We start with a 93-residue minibinder that lies with its third helix along a helical face of the target, while its first helix touches the edge of the site. The target is a stage 0 sporulation protein A homolog from the Terrabacteria group.

Target sequence: MSCIKVLIVDDVTETRANLKRLLQLEPDIKVIGEAANGEEAIRQAEDLRPDVVLMDINMPVMNGLRASEAITLAYPAISIIILSVQGEPEYLERARLAGARDFLTKPFTIDELVKAIRQAYNPEKKHEKSWTAASDYGFA

Starting binder: SDEEEDNVVIDAILEAATKVMNNPGSSPPEYAAVLLAIKAKIKVLKKRGLKTEKQRSNRGLKLQMLSRVFSRLKEKVKEQPGFAYLIDIVDNA

Backbone model:
Amino acid sequence: MSCIKVLIVDDVTETRANLKRLLQLEPDIKVIGEAANGEEAIRQAEDLRPDVVLMDINMPVMNGLRASEAITLAYPAISIIILSVQGEPEYLERARLAGARDFLTKPFTIDELVKAIRQAYNPEKKHEKSWTAASDYGFA
Amino acid sequence: SDEEEDNVVIDAILEAATKVMNNPGSSPPEYAAVLLAIKAKIKVLKKRGLKTEKQRSNRGLKLQMLSRVFSRLKEKVKEQPGFAYLIDIVDNA
């Protein structure tokens, strides 16, 4: 079965383990790698070529955003979803400029996360307006 | 630690749930054992005194995962003729 290949980036080991367990409940999603910081995320994205990166930016926000920018520039086929407790417009705009496809505000449900992953992967549903900046699209 | 214990128990539950759901010959007691183990773990997680937002967030992820596995197992039970009585037993335990 062809699966959506996901890289999880989060500085907390327990969070990565729990996200992996949640995502592996879906038959069309496979977590193929993990990273604890932005530098590891760049290396893992290069080595593993995931379809989707879940980039948690609750550590130094700029570390995750800079990694997102680097990955997007080097590997534009990789879709980045940013996960954040911060929903402020400034961070949303910086995420967009860093090349992220979507932005999810914590707390989110597994259904919201899985929907975002599938939308970021599906080429027929990729559109220039995948962002929540247009109020009701991409929700958070 | 609680995190280490959670990892061991949750991984065992996930392994058992996968085996039971993928085996067409799985018996009602095999389903019940996994369903009751999930229910017990959810009770443990809900009673735990947590002080930080990170701890509460991680508990939330564990609860969502366990709840989803619980629901899928119940759906699988309902698909099988004669297994529906398990739902009442597990719900009342």
């Amino acid at each position: 079965m062809s699966c959506i290949k996901v890289l999880i980036v989060d500085d907390v080991t327990e969070t990565r383990a729990n996200l992996k367990r949640l995502l592996q409940l879906e038959p069309d999603i496979k977590v193929i790698g993990e990273a604890a910081n932005g530098e590891e995320a760049i290396r893992q994205a290069e080595d593993l070529r995931p379809d989707v990166v879940l980039m948690d930016i609750n550590m130094p926000v700029m570390n995750g955003l800079r990694a997102s920018e680097a990955i997007t520039l080097a590997y534009p086929a990789i879709s980045i979803i940013i996960l954040s407790v911060q929903g402020e417009p400034e961070y949303l705009e910086r995420a967009r400029l860093a090349g992220a496809r979507d932005f999810l505000t914590k707390p989110f449900t597994i259904d919201e996360l899985v929907k975002a992953i599938r939308q970021a992967y599906n080429p027929e549903k990729k559109h220039e307006k995948s962002w929540t900046a247009a109020s009701d699209y991409g929700f958070a | 630690s609680d995190e280490e214990e959670d990892n061991v128990v949750i991984d065992a539950i996930l392994e058992a749930a996968t085996k039971v759901m993928n085996n067409p010959g799985s018996s009602p007691p095999e389903y019940a054992a996994v369903l009751l183990a999930i229910k017990a773990k959810i009770k443990v997680l809900k009673k735990r005194g947590l002080k930080t937002e990170k701890q509460r967030s991680n508990r939330g992820l564990k609860l969502q995962m366990l709840s989803r596995v619980f629901s899928r197992l119940k759906e699988k039970v309902k698909e099988q003729p004669g297994f529906a009585y398990l739902i009442d037993i597990v719900d009342n335990a």

None of these binders has been made or tested, so every structure and outcome is a computed prediction.

In the middle of the site, the binder's Leu61 and Met65 rest on a patch that includes the target's Leu19, Leu22 and Leu25. Binder Asn58 hydrogen bonds to the target's Thr15 and Asn18, and binder Gln64 to the backbone of the target's Phe108 and Ile110. Farther along, binder Arg68 and Arg72 meet the target's acidic Glu26 and Asp111. Each trial is compared with the best design so far, the incumbent.

The first trial puts valine in place of the binder's Lys54, and the modelled interface improves greatly. Lysine lay against the target's Val12, whereas valine only grazes Val12 and Thr15. Elsewhere, binder Lys62 gains a salt bridge and Asn7 a hydrogen bond, both to the target's Glu14, and binder Asn58 settles against the target's Thr15. Perhaps the shorter side chain lets the helix seat better. Val54 is carried forward.

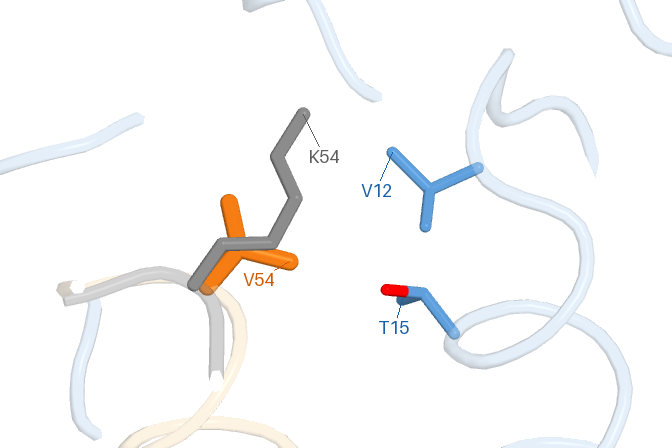
Valine in place of Lys54 beside the target's Val12 and Thr15, with the old side chain gray, the new one orange and target residues blue. Each close-up shows one of several predicted models, with close polar atoms joined by dashes; the description keeps to bonds found in a majority of the models.

Next come leucine in place of Asn58 and tryptophan in place of Gln64. This variant scores far below the incumbent, with no reliable placement on the target. Both original amides made hydrogen bonds. Leucine's side chain can make none, and tryptophan may be too bulky for glutamine's spot against the target's loop, but either mutation could be responsible.

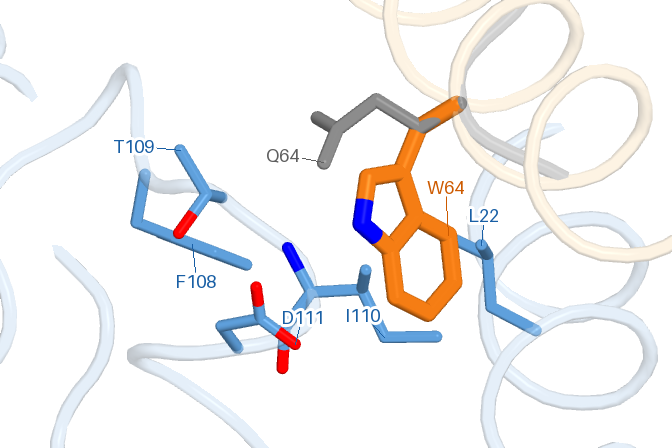
Tryptophan in place of Gln64, laid onto the earlier pose near the target's Phe108, Thr109 and Ile110.

With alanine in place of Leu61 and asparagine in place of Met65, the binder is predicted to bind much worse. Its position again becomes uncertain. In the incumbent, Leu61 covers the target's Asn18, Leu19 and Leu22, and Met65 covers the target's Arg21, Leu22 and Leu25. Shrinking one and making the other polar probably strips away the hydrophobic center of the interface.

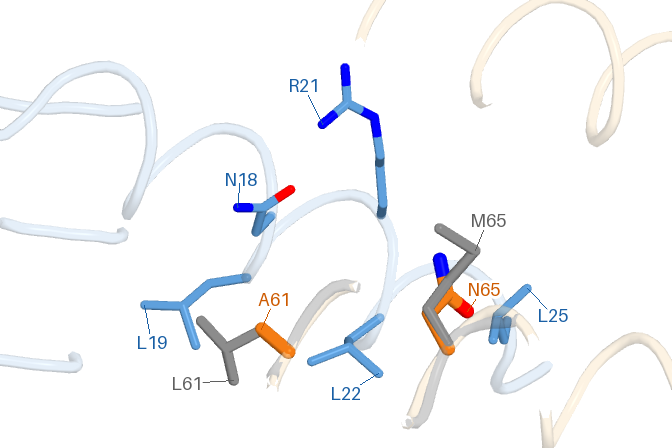
Alanine in place of Leu61 and asparagine in place of Met65, laid onto the earlier pose near the target's Leu19, Leu22 and Leu25.

Now we try aspartate in place of both Leu14 and Leu61 of the binder. The modelled interface deteriorates sharply, and no trustworthy pose emerges. Binder Leu14 had rested on the target's Arg21. Burying a charge at position 61, against the target's leucines, looks the more costly mutation, though this trial cannot separate them.

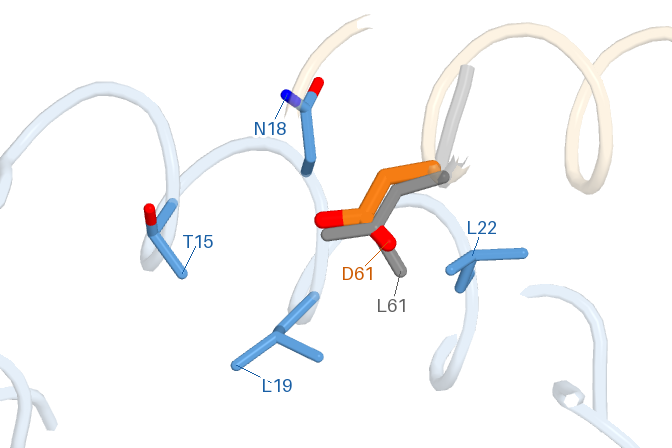
Aspartate in place of Leu61, laid onto the earlier pose near the target's Asn18, Leu19 and Leu22.

The following trial combines valine in place of Ile10, phenylalanine in place of Leu61 and alanine in place of Arg68. Together they are expected to hurt badly. Binder position 10 just brushes the target's Arg21 either way. Phenylalanine keeps leucine's contacts and adds the target's Phe108. Alanine gives up arginine's salt bridges to the target's Glu26 and Asp111 and its packing on Ile110, and scarcely reaches Leu25. That is the most visible loss, but it need not be the cause.

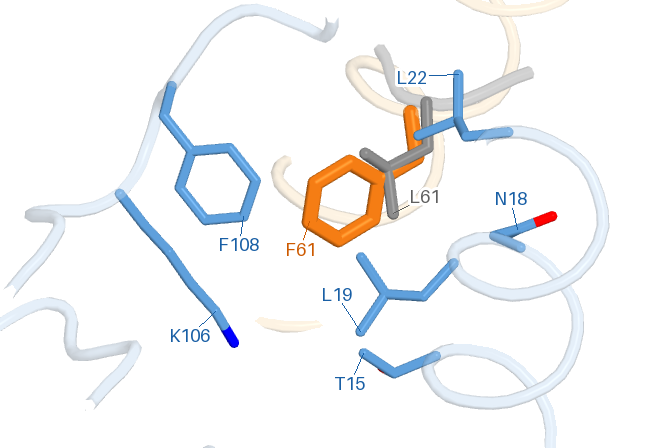
Phenylalanine in place of Leu61 among the target's Asn18, Leu19, Leu22 and Phe108.

Isoleucine in place of Lys62, on its own, scores far below the incumbent. It still touches the target's Asn18, but the salt bridge to the target's Glu14 is gone, and binder Ile10 packing on the target's Arg21 does not compensate. The likely lesson is that this acidic edge needs a positive partner.

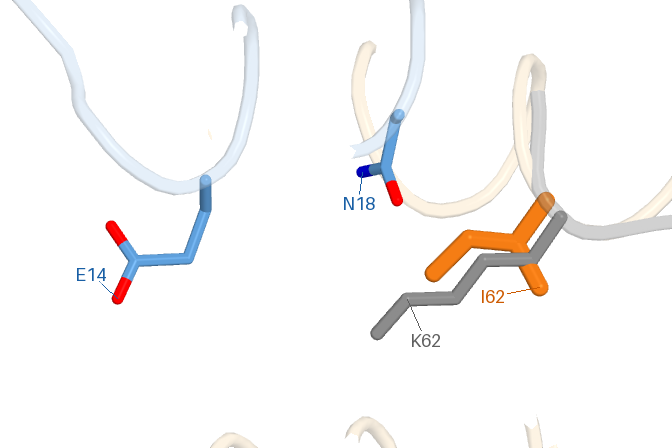
Isoleucine in place of Lys62 beside the target's Glu14 and Asn18.

Then we have tyrosine in place of the binder's Leu14, serine in place of Met65 and phenylalanine in place of Arg72. The result is predicted to bind worse. Tyrosine keeps the target's Arg21 and adds Gln24, but serine hardly reaches the surface methionine covered, and binder Leu61 slips off the target's Leu22. Phenylalanine finds no lasting contact, where arginine held the target's Leu25 and Glu26. Thinner packing in the center is a plausible explanation.

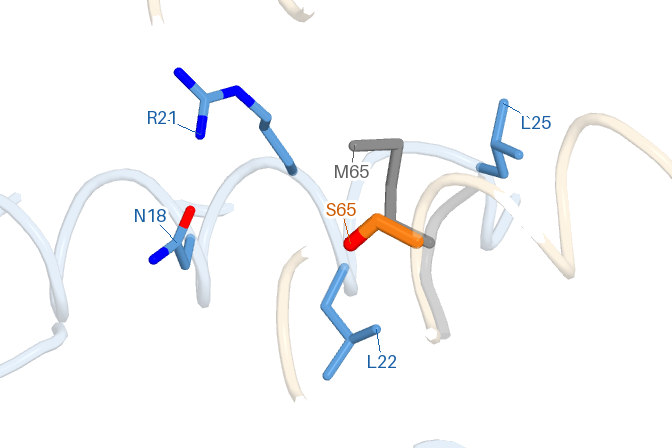
Serine in place of Met65 facing the target's Asn18, Arg21, Leu22 and Leu25.

Another trial brings alanine in place of Pro29 and tyrosine in place of both Ser57 and Gly60. The modelled interface improves. None of the old residues had a steady hold on the target, and Ala29, in the binder's second helix, has none either. Tyr57, however, lies on the target's Thr15 and Lys106, while Tyr60 covers the target's Pro107 and Phe108 and hydrogen bonds to the Phe108 backbone. The rings probably help by extending the interface onto this loop, although no mutation is tested separately. All three join the incumbent.

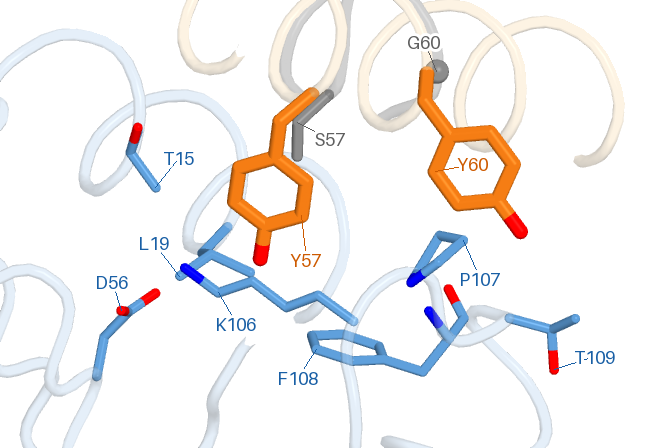
Tyrosine in place of Ser57 and Gly60 near the target's Thr15, Lys106, Pro107 and Phe108.

Tryptophan in place of Leu61 is expected to hurt severely. It keeps the target's Leu19 and Leu22 and reaches Phe108, but loses Asn18, and binder Arg68 no longer packs on the target's Leu25. The double ring may be too large to let the helix lie flat.

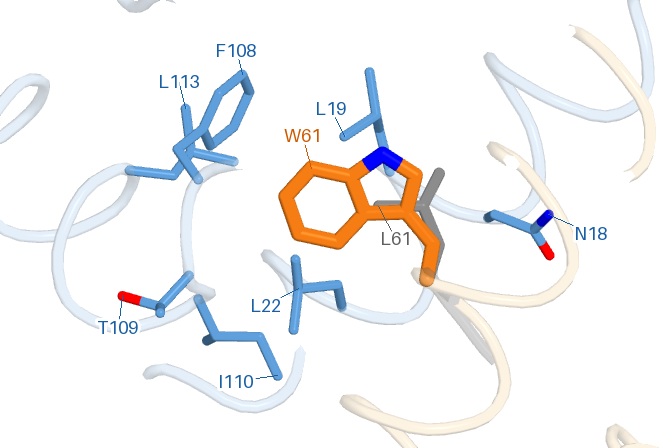
Tryptophan in place of Leu61 among the target's Asn18, Leu19, Leu22 and Phe108.

Arginine in place of Lys41 scores about level with the incumbent. This position in the binder's second helix has no persistent target contact with either residue, and the charge is unchanged. Lysine stays.

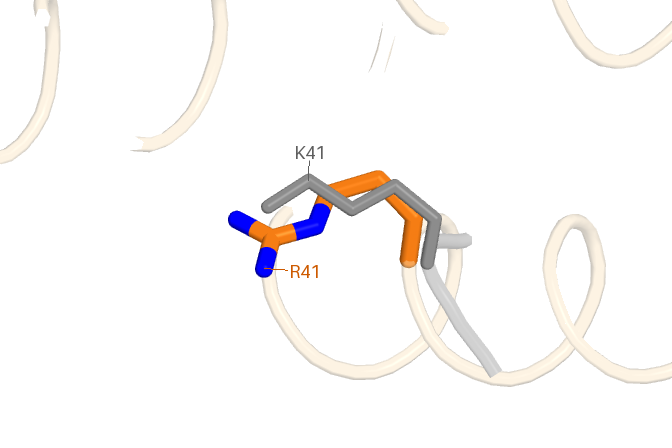
Arginine in place of Lys41, with no target residue near enough to draw.

With alanine in place of Asn7 and valine in place of Met65, the design is predicted to bind better. Alanine gives up a hydrogen bond to the target's Glu14 and only skims Arg21. Valine holds the target's Arg21 and Leu22 but lets go of Leu25, and binder Asp6 now sits near the like-charged Glu14 of the target. These contacts do not explain the gain. Valine does keep position 65 hydrophobic, unlike the asparagine and serine tried earlier. Both mutations are kept.

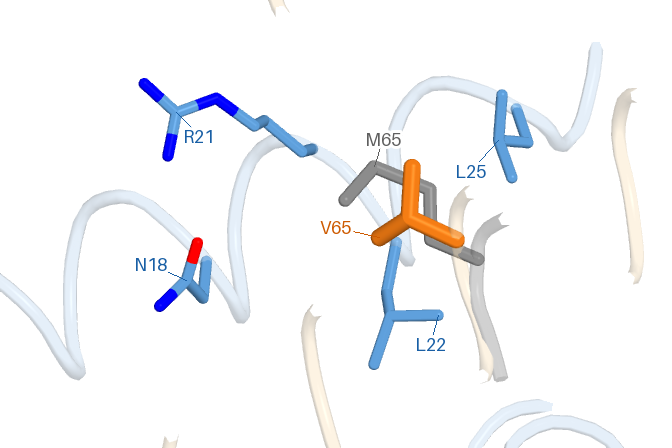
Valine in place of Met65 facing the target's Arg21, Leu22 and Leu25.

Glutamate in place of Arg68 leaves the modelled interface about as good as before. It still lies on the target's Leu25, but loses Ile110 and the salt bridges to Glu26 and Asp111, while binder Leu61 loses the target's Leu22. Since even reversing the charge is tolerated, those bridges seem to contribute little here, and we should hesitate to blame them for the earlier result with Ala68. The incumbent keeps arginine.

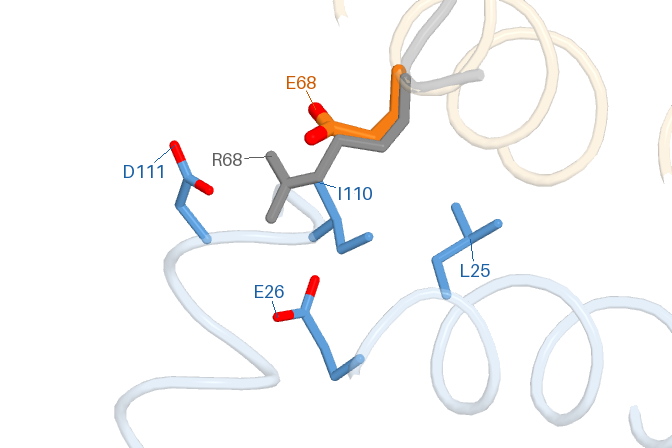
Glutamate in place of Arg68 near the target's Leu25, Glu26, Ile110 and Asp111.

Alanine in place of Arg72 is expected neither to help nor to hurt. Packing and a backbone hydrogen bond at the target's Leu25 disappear, as does a salt bridge to Glu26, while binder Tyr57 picks up the target's Phe108. Arginine's contacts may be cheap to lose because they lie at the rim, where water competes for them. The mutation is not adopted.

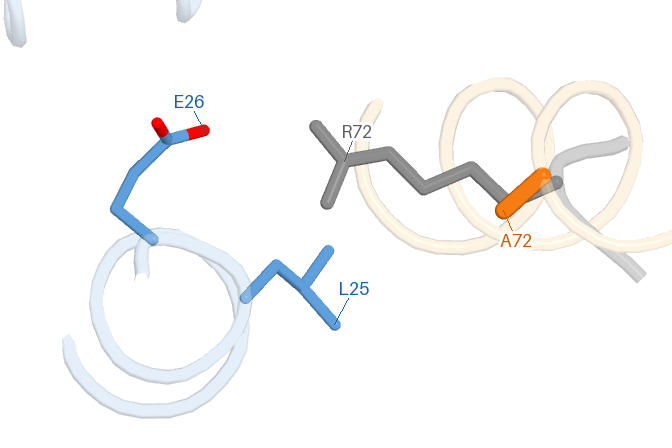
Alanine in place of Arg72 near the target's Leu25 and Glu26.

We turn to phenylalanine in place of Lys62 and methionine in place of Gln64, and the modelled interface deteriorates a great deal. Like isoleucine before it, phenylalanine keeps the target's Asn18 but forfeits the bridge to Glu14. Methionine packs on the target's Leu22, Thr109 and Ile110, without glutamine's hydrogen bonds to the backbone. Losing Lys62 was very costly by itself earlier, so we cannot tell what the methionine does to the outcome.

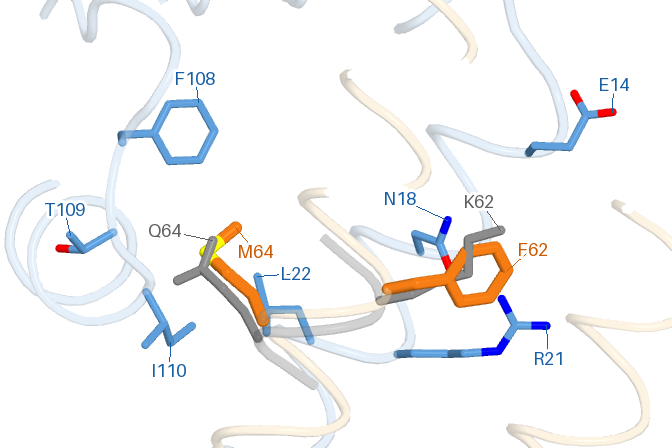
Phenylalanine in place of Lys62 and methionine in place of Gln64 near the target's Glu14, Asn18, Leu22, Thr109 and Ile110.

Phenylalanine in place of Leu61, this time alone, scores roughly the same as the incumbent. It retains leucine's partners and adds the target's Pro107 and Phe108, while binder Glu53 and Tyr57 reach the target's Val85. Against that, binder Asn58 and Gln64 lose hydrogen bonds to the backbone of the target's Thr15 and Phe108, respectively. Gains and losses appear to cancel, and leucine remains.

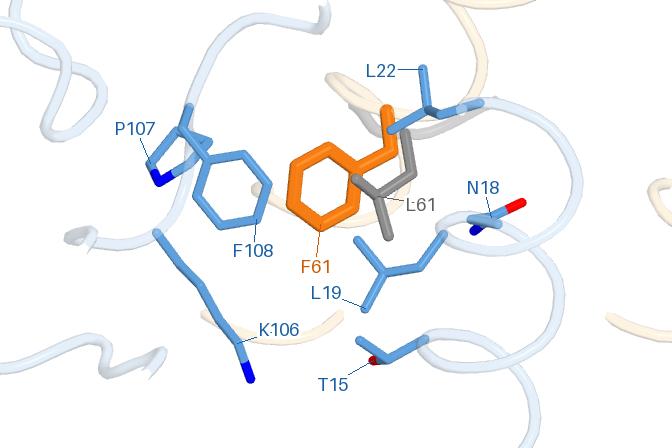
Phenylalanine in place of Leu61 among the target's Leu19, Leu22, Pro107 and Phe108.

With lysine in place of Arg68, predicted binding is essentially unchanged. Lysine keeps the target's Leu25 and the bridge to Asp111, but drops Glu26 and Ile110. Arginine, glutamate and lysine can all lay their carbon chains on that leucine, which may matter more than their charge. Arg68 stays.

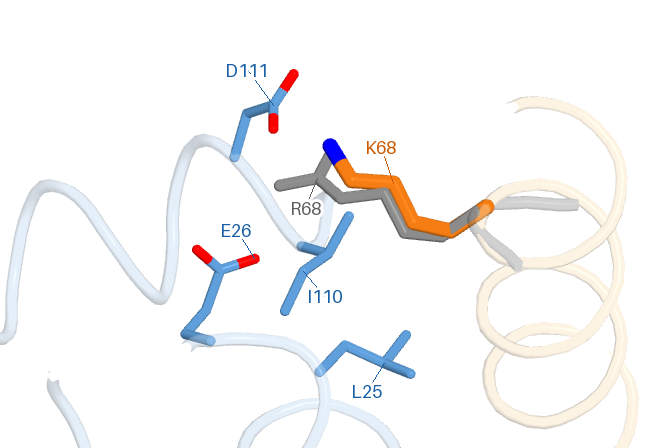
Lysine in place of Arg68 near the target's Leu25, Glu26, Ile110 and Asp111.

The best design overall therefore carries Ala7, Ala29, Val54, Tyr57, Tyr60 and Val65. It scores far above the starting design, and its interface is predicted with confidence.

Final binder: SDEEEDAVVIDAILEAATKVMNNPGSSPAEYAAVLLAIKAKIKVLKKRGLKTEVQRYNRYLKLQVLSRVFSRLKEKVKEQPGFAYLIDIVDNA

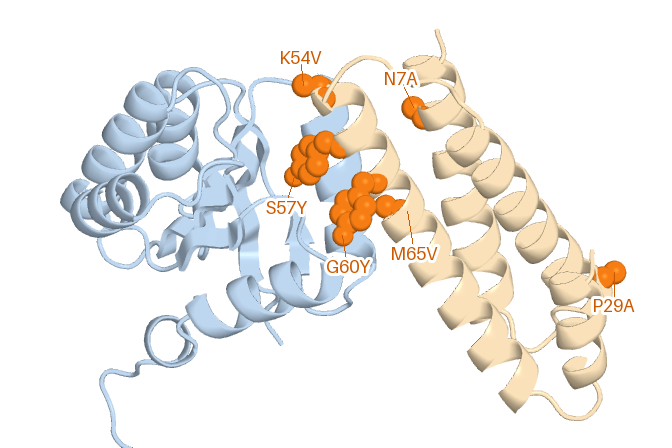
The whole final complex, with the target pale blue, the binder pale orange and side chains that differ from the start as orange spheres.

So what does this target want? The predictions favor a hydrophobic center over its Leu19 and Leu22, with leucine or phenylalanine at binder position 61 and a nonpolar residue such as valine at 65. They disfavor tryptophan at 61, and every combination that made either position tiny, polar or charged fared worse.

Around that center, they favor valine at binder position 54 beside the target's Val12, lysine at 62 to pair with the target's Glu14, and tyrosines at 57 and 60 along the target's loop from Lys106 to Phe108. Hydrophobic replacements for Lys62 are best avoided. The hydrogen-bonding amides of binder Asn58 and Gln64 look worth keeping, though they were only changed alongside other mutations. Binder positions 68 and 72 are more forgiving: the models accept long side chains of either charge at 68, and even alanine at 72.